# Substitutions in a minibinder against a fungal DUF423 protein

The target is a fungal DUF423-domain-containing protein.

Target sequence: MDRETFWKIGASYGAAAVALGAFGAHGLKRHINDPARIANWNTAAHYQLIHAVVVLVAGDHPVAASLLTAGMTMFSGSIYALTLDPARFRFMGPITPLGGLLMIAGWVTLAFSKSGNATRAMRL

Starting binder sequence: DDPLKDFFEQQLEEQKEMLEELKEEKKEAKKKGGKKGKKKVKEIEAEIKWLKFGMATTIIVLNLLA

A model of the two together, with the target as the first chain:
């Protein structure tokens, strides 16, 4: 993937995170009584937004951007599915921590990247 | 105080509870026996294996967040 693609992914995931977060805050309570499941959904939307911003600006670091994209898709996506229908999607349970591991790997990859590229990306 | 660490600690506890539930389901399927019981035991064993992989991964994440 190139920088333009990561820009579009980051922006799209950011928009989705805002919408999903708004649903978690205002709509999800009408369908789910368990406050822990609602909190999980909000965590998923929050982390999706944070990592979407990083992907948006990490185009010069395609390995890191790929790990962060895959990681946040797996982490947040599995939580959304498990929140909506935990019986149907319980096979996705192990995907959540695996996504977390990929997100951590993405951040570690950035930590070992050249600072000049990171500085230029942060100027956006 | 760390929201991500708290999240995965809670997830690990839920995984432990699910593991115990699956072990009880396995015992019940073994008691029933027959073709349906044997098939059900195999399905539960696969779920336990996948769940244990998830628990190991969660523990790794928690150690990295420590």
């Amino acid at each position: 993937m190139d920088r333009e693609t990561f820009w579009k992914i980051g922006a799209s995931y950011g928009a989705a995170a805002v919408a999903l977060g708004a649903f978690g805050a205002h709509g999800l309570k009408r369908h789910i009584n368990d406050p822990a499941r609602i909190a999980n959904w909000n965590t998923a939307a929050h982390y999706q937004l944070i990592h979407a911003v990083v992907v948006l600006v990490a185009g010069d670091h395609p390995v890191a951007a790929s790990l962060l994209t895959a990681g946040m898709t797996m982490f947040s996506g599995s939580i959304y599915a498990l929140t909506l229908d935990p019986a149907r999607f319980r096979f996705m349970g192990p995907i959540t921590p695996l996504g977390g591991l990929l997100m951590i790997a993405g951040w570690v990859t950035l930590a070992f990247s050249k600072s000049g590229n990171a500085t230029r990306a942060m100027r956006l | 105080d760390d929201p991500l660490k708290d999240f995965f600690e809670q997830q690990l506890e839920e995984q432990k509870e699910m593991l115990e539930e699956l072990k009880e389901e396995k015992k019940e399927a073994k008691k029933k026996g027959g073709k349906k019981g044997k098939k059900k035991v195999k399905e539960i064993e696969a779920e336990i294996k996948w769940l244990k992989f998830g628990m190991a991964t969660t523990i790794i994440v928690l150690n990295l967040l420590a």

All structures and binding outcomes described here are predicted by computation, not measured in a laboratory.

## 1. W50M + G54M

In the starting binder, the initial incumbent, Trp50 hydrogen-bonds to the backbone of target Phe91 and rests against Pro94. Nearby on binder helix 2, Gly54 grazes target Pro94 and Pro97.

Predicted engagement of the target wanes, and the starting design stays. The mutant has no reliable docked position. Methionine cannot supply the indole's hydrogen bond and may crowd the prolines at position 54, so either substitution could be responsible.

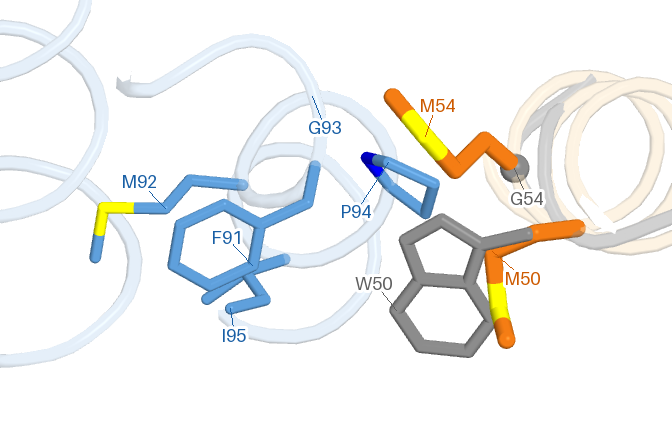
W50M + G54M overlaid on the earlier pose near target Phe91 to Ile95, with old side chains gray, new ones orange and target residues blue. Here and below, any dashes link polar atoms that lie close in one sampled model; the description keeps to bonds found in a majority of the models.

## 2. E17K + W50F

Binder Glu17, on helix 1, has no steady target contact, while Trp50 holds target Phe91 and Pro94.

With E17K + W50F installed, the design is predicted to be an inferior binder and is dropped. Its placement is uncertain. Phenylalanine is aromatic but lacks the indole NH, a plausible cause, although the charge reversal may contribute.

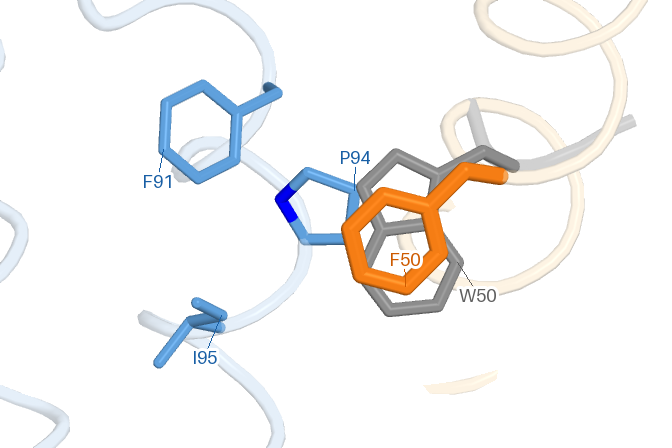
W50F beside target Phe91, Pro94 and Ile95.

## 3. L51H

Binder Leu51 follows Trp50 on helix 2 but makes no consistent contact with the target.

L51H greatly strengthens the predicted interaction, and this mutant becomes the incumbent. His51 packs against target Pro94, and binder Glu25 gains a salt bridge to target Arg90. The flat imidazole probably suits the proline ring and may settle both helices against this region.

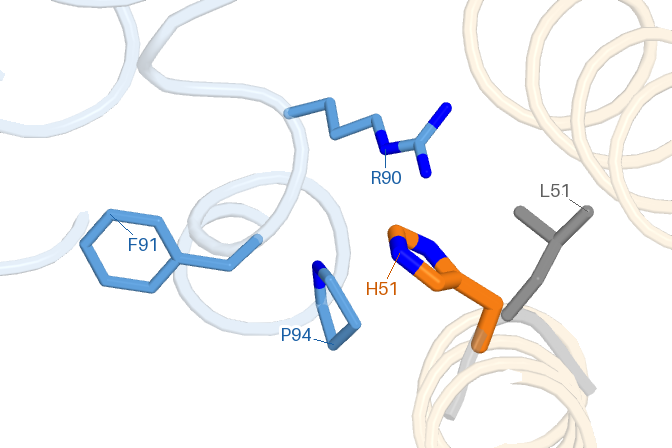
L51H with target Arg90, Phe91 and Pro94.

## 4. L4Y + M18Q + E25Q + T57M

Binder Leu4 packs against target Tyr47 and Phe75. Met18 leans on target Arg90, with which Glu25 forms its salt bridge, and Thr57 sits against target Pro97 and Leu98.

Modelled engagement falls sharply, so the incumbent stands. Tyr4 adds packing on target Met103 and Ile104 and hydrogen bonds involving Tyr47 and Gly100, while Met57 touches Pro97 and Leu101. However, both glutamines lose Arg90, and binder His51 and Phe53 release target Pro94 and Leu98, respectively. Gains at one end apparently fail to repay losses elsewhere, though no single substitution can be blamed.

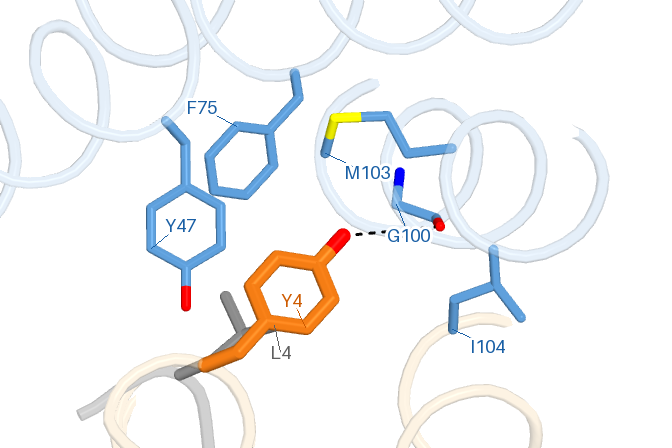
L4Y among target Tyr47, Phe75, Gly100, Met103 and Ile104.

## 5. Q11H + M18V

On binder helix 1, Gln11 only brushes target Asn40, and Met18 lies against target Arg90.

With Q11H + M18V installed, the design is expected to prove a superior binder, and it takes over as incumbent. His11 hydrogen-bonds to the backbone of target Gly93 and packs against Gly93 and Thr96. Val18 largely withdraws from Arg90, which binder Leu22 now contacts. Glycine leaves its backbone accessible, making the histidine's bond an attractive explanation, but the two substitutions are not tested separately.

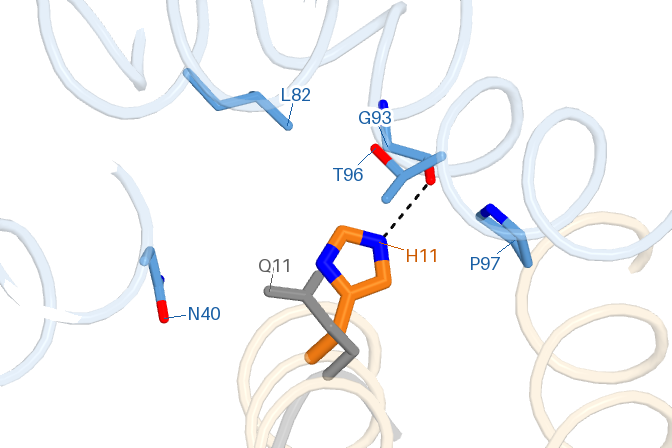
Q11H with target Asn40, Leu82, Gly93, Thr96 and Pro97.

## 6. E25W + W50V

Binder Glu25 pairs with target Arg90, and Trp50 engages the neighboring Phe91 backbone and Pro94.

The key point about E25W + W50V is that it severely weakens the predicted interaction, so it is discarded. No dependable pose emerges. Removing a carboxylate and an indole together probably strips this region of polar anchors.

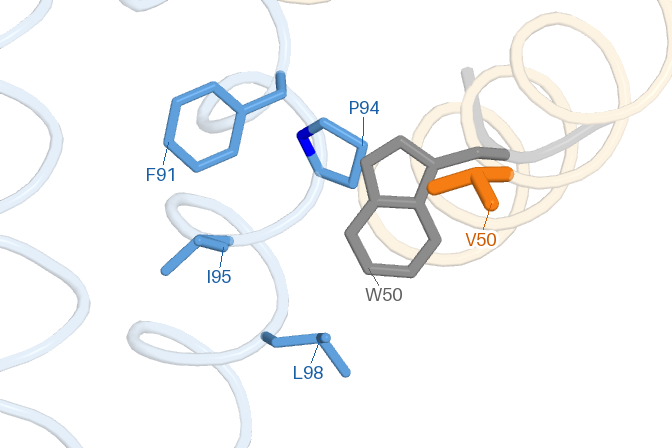
W50V near target Phe91, Pro94, Ile95 and Leu98.

## 7. T57V

In the incumbent, binder Thr57 packs against target Pro97, Leu98 and Leu101.

Predicted engagement persists essentially unchanged, and the incumbent is retained. Val57 keeps Pro97 and Leu98 but loses Leu101, while binder Trp50 picks up target Ile95. Valine and threonine have similar branched shapes, which seem to matter more here than the hydroxyl.

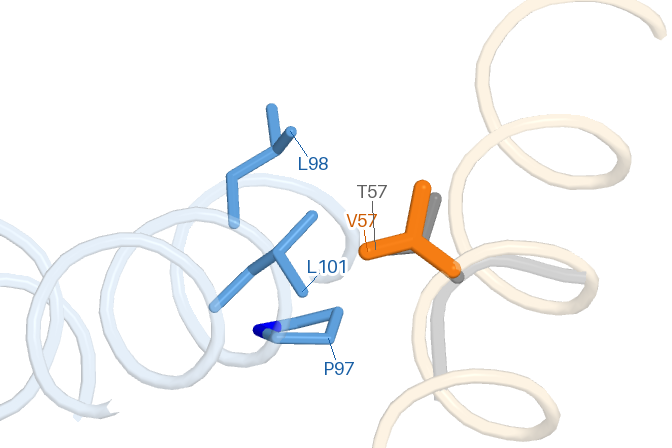
T57V against target Pro97, Leu98 and Leu101.

## 8. I44L

Binder Ile44, on helix 2, has no lasting contact with the target.

With I44L installed, the design is predicted to be an equivalent binder and is not adopted. Leu44 skims target Arg90, binder His51 hydrogen-bonds to that arginine's backbone, and Trp50 reaches target Ile95. These additions bring no evident benefit, perhaps because they are small adjustments around an already engaged site.

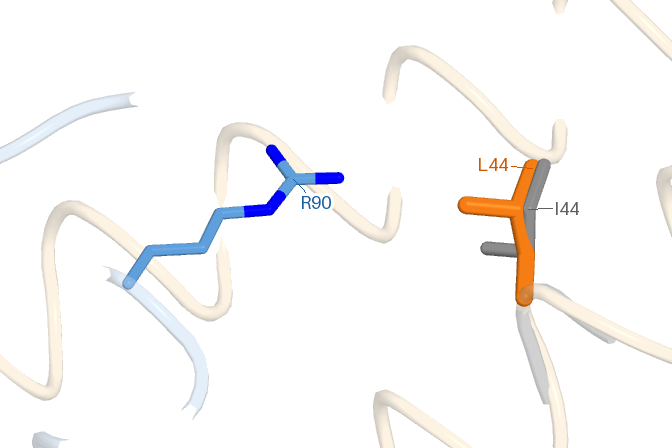
I44L near target Arg90.

## 9. W50S

Binder Trp50, bonded to the target's Phe91 backbone and packed on Pro94, now changes alone.

W50S weakens the computed interaction, leaving the incumbent in place. Ser50 loses the hydrogen bond and scarcely reaches Pro94. Farther along the helix, binder Phe53 loses target Leu98 and Val61 loses Pro97. Tryptophan likely seats helix 2 through both bulk and hydrogen bonding, a combination that serine, methionine, phenylalanine and valine all lack.

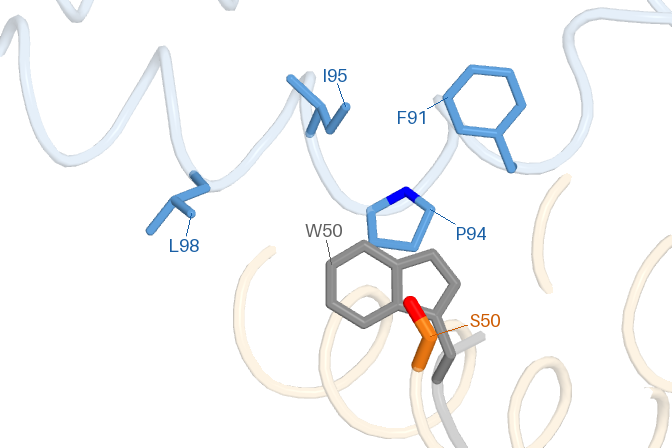
W50S with target Phe91, Pro94, Ile95 and Leu98.

## 10. K5R

Binder Lys5, early in helix 1, makes no steady target contact.

Modelled engagement holds about level, and the incumbent remains. Arg5 also stays clear of the target, although binder Trp50 again touches target Ile95. Preserving the charge outside the interface presumably changes little.

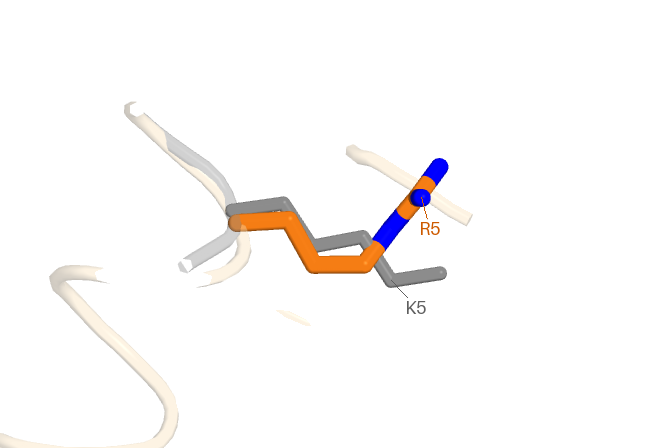
K5R, with no target residue close enough to be drawn.

## 11. E21T

Binder Glu21, on helix 1, makes only glancing contact with target Arg90.

With E21T installed, the design is expected to bind about equally well, so the substitution is set aside. Thr21 is just as marginal. This glutamate forms no steady salt bridge, which probably explains why its charge is expendable.

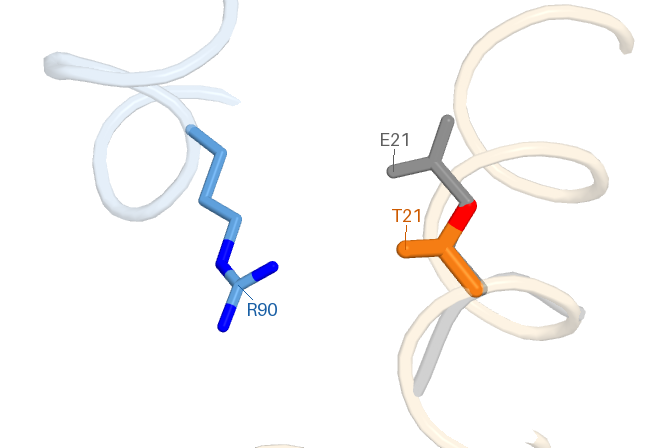
E21T near target Arg90.

## 12. D1S + Q10N + E14D + T57V

Binder Asp1 has no regular target contact. Gln10 brushes target Ala36 and Asn40, Glu14 brushes Asn40, and Thr57 packs on target Pro97, Leu98 and Leu101.

Together, these substitutions strengthen the predicted interaction, and all are carried into the new incumbent. Ser1, Asn10 and Asp14 make no steady target contacts. Val57 and Trp50 behave as they do with T57V alone, which is neutral. The gain therefore seems to require at least one of the other substitutions, but the contacts do not explain it.

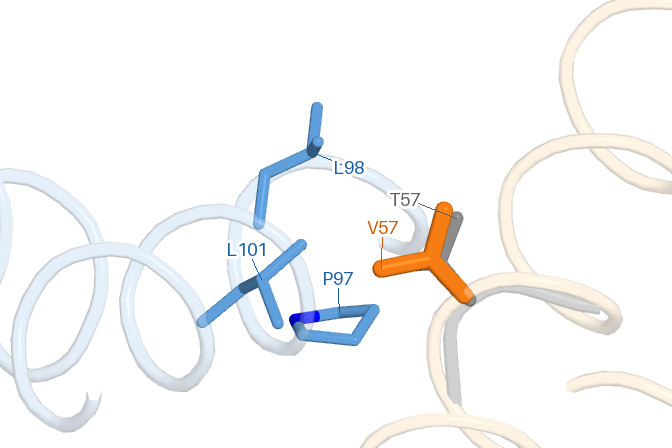
T57V beside target Pro97, Leu98 and Leu101.

## 13. F7R + F8V + I60M + L64N

Binder Phe7 packs against target Asn40, Phe75, Ile79 and Thr96, and Phe8 against Phe75, Thr96 and Pro97. On helix 2, Ile60 grazes target Leu101 and Leu64 contacts target Ile104.

Predicted engagement drops steeply, and the incumbent is kept. The mutant cannot be placed with confidence. Losing both aromatic rings while putting arginine and asparagine against largely nonpolar surfaces probably disrupts packing, though the individual effects are unresolved.

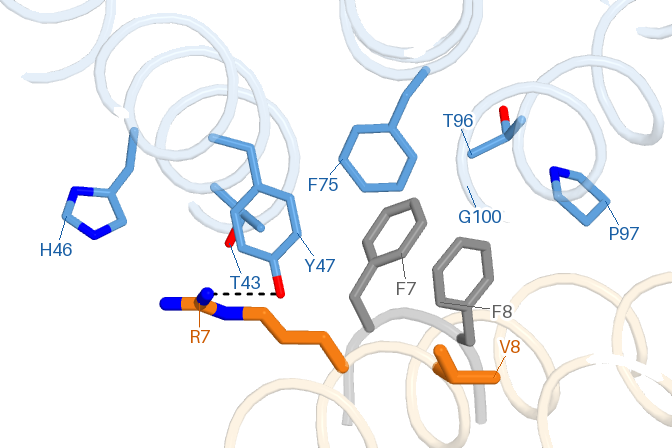
F7R + F8V near target Thr43, His46, Tyr47, Phe75, Thr96, Pro97 and Gly100.

## 14. I60Y

Binder Ile60 lies just within reach of target Leu101.

With I60Y installed, the design is modelled as an equivalent binder and does not displace the incumbent. Tyr60 packs against Leu101, but binder Val61 loses target Pro97. The larger ring may simply trade one contact for another.

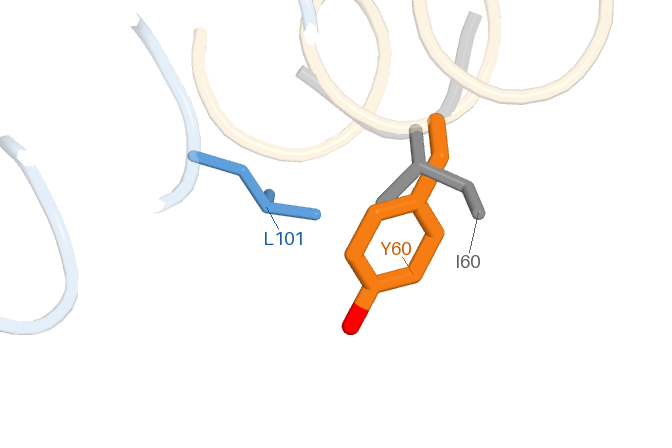
I60Y beside target Leu101.

## 15. E47D

Binder Glu47 forms a salt bridge from helix 2 to target Arg90.

E47D leaves the predicted interaction much as it was, and the incumbent keeps its glutamate. The shorter Asp47 makes no steady target contact. This bridge appears dispensable, possibly because binder Glu25 still pairs with Arg90.

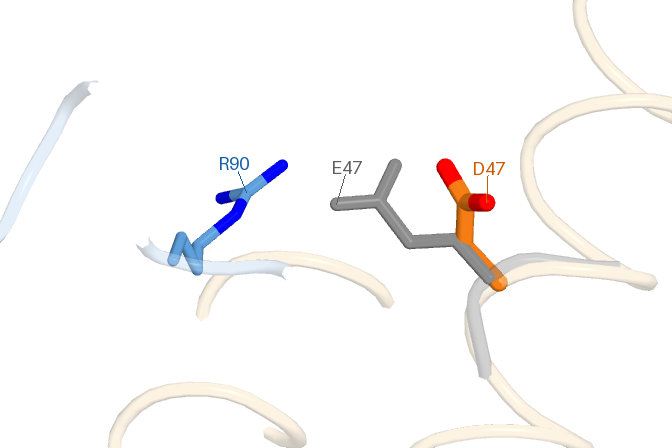
E47D near target Arg90.

## 16. G54L + L64W

Binder Gly54 lightly touches target Pro94 and Pro97, while Leu64 packs against target Ile104.

Computed engagement declines greatly, and the mutant is rejected. It has no trustworthy pose. Leucine, like methionine earlier, may be too bulky at position 54 for the helix to approach the prolines. Neither is tested alone, however, and Trp64 could also interfere.

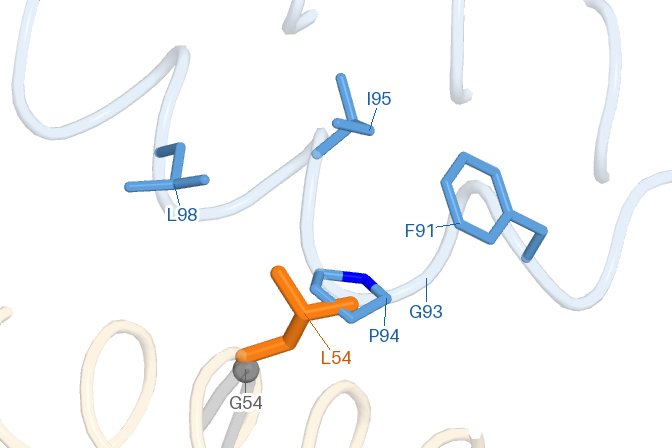
G54L overlaid on the earlier pose near target Phe91, Gly93, Pro94, Ile95 and Leu98.

## The resulting design and what the target wants

The best design is mutant 12, which carries D1S + Q10N + Q11H + E14D + M18V + L51H + T57V. It is predicted to bind far better than the starting design, with a confidently modelled interface.

Final binder sequence: SDPLKDFFENHLEDQKEVLEELKEEKKEAKKKGGKKGKKKVKEIEAEIKWHKFGMAVTIIVLNLLA

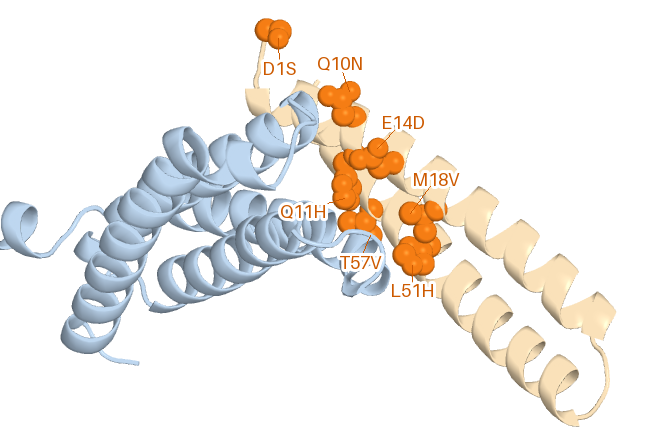
The final complex, with the target pale blue, the binder pale orange and side chains that differ from the start as orange spheres.

The predictions favor two helices covering a largely nonpolar target surface, with well-placed hydrogen bonds to its backbone. The strongest evidence supports binder Trp50, bonded to target Phe91, and His51, packed against target Pro94. Histidine at binder position 11, bonded to target Gly93, is also favored, though only tested alongside Val18.

Hydrophobic side chains carry the remaining packing. Binder Leu4, Phe7 and Phe8 surround target Phe75, while Phe53, Val57, Val61 and Leu64 cover target Pro97, Leu98, Leu101 and Ile104. Threonine or valine suits binder position 57. Around target Arg90, the models tolerate E21T and E47D; an acid at binder position 25 seems worth keeping, although it is never changed alone.

Above all, the predictions argue against replacing binder Trp50. Evidence from combined substitutions also discourages enlarging Gly54, removing the phenylalanines at 7 and 8, or adding contacts at one end of the interface at the expense of the other.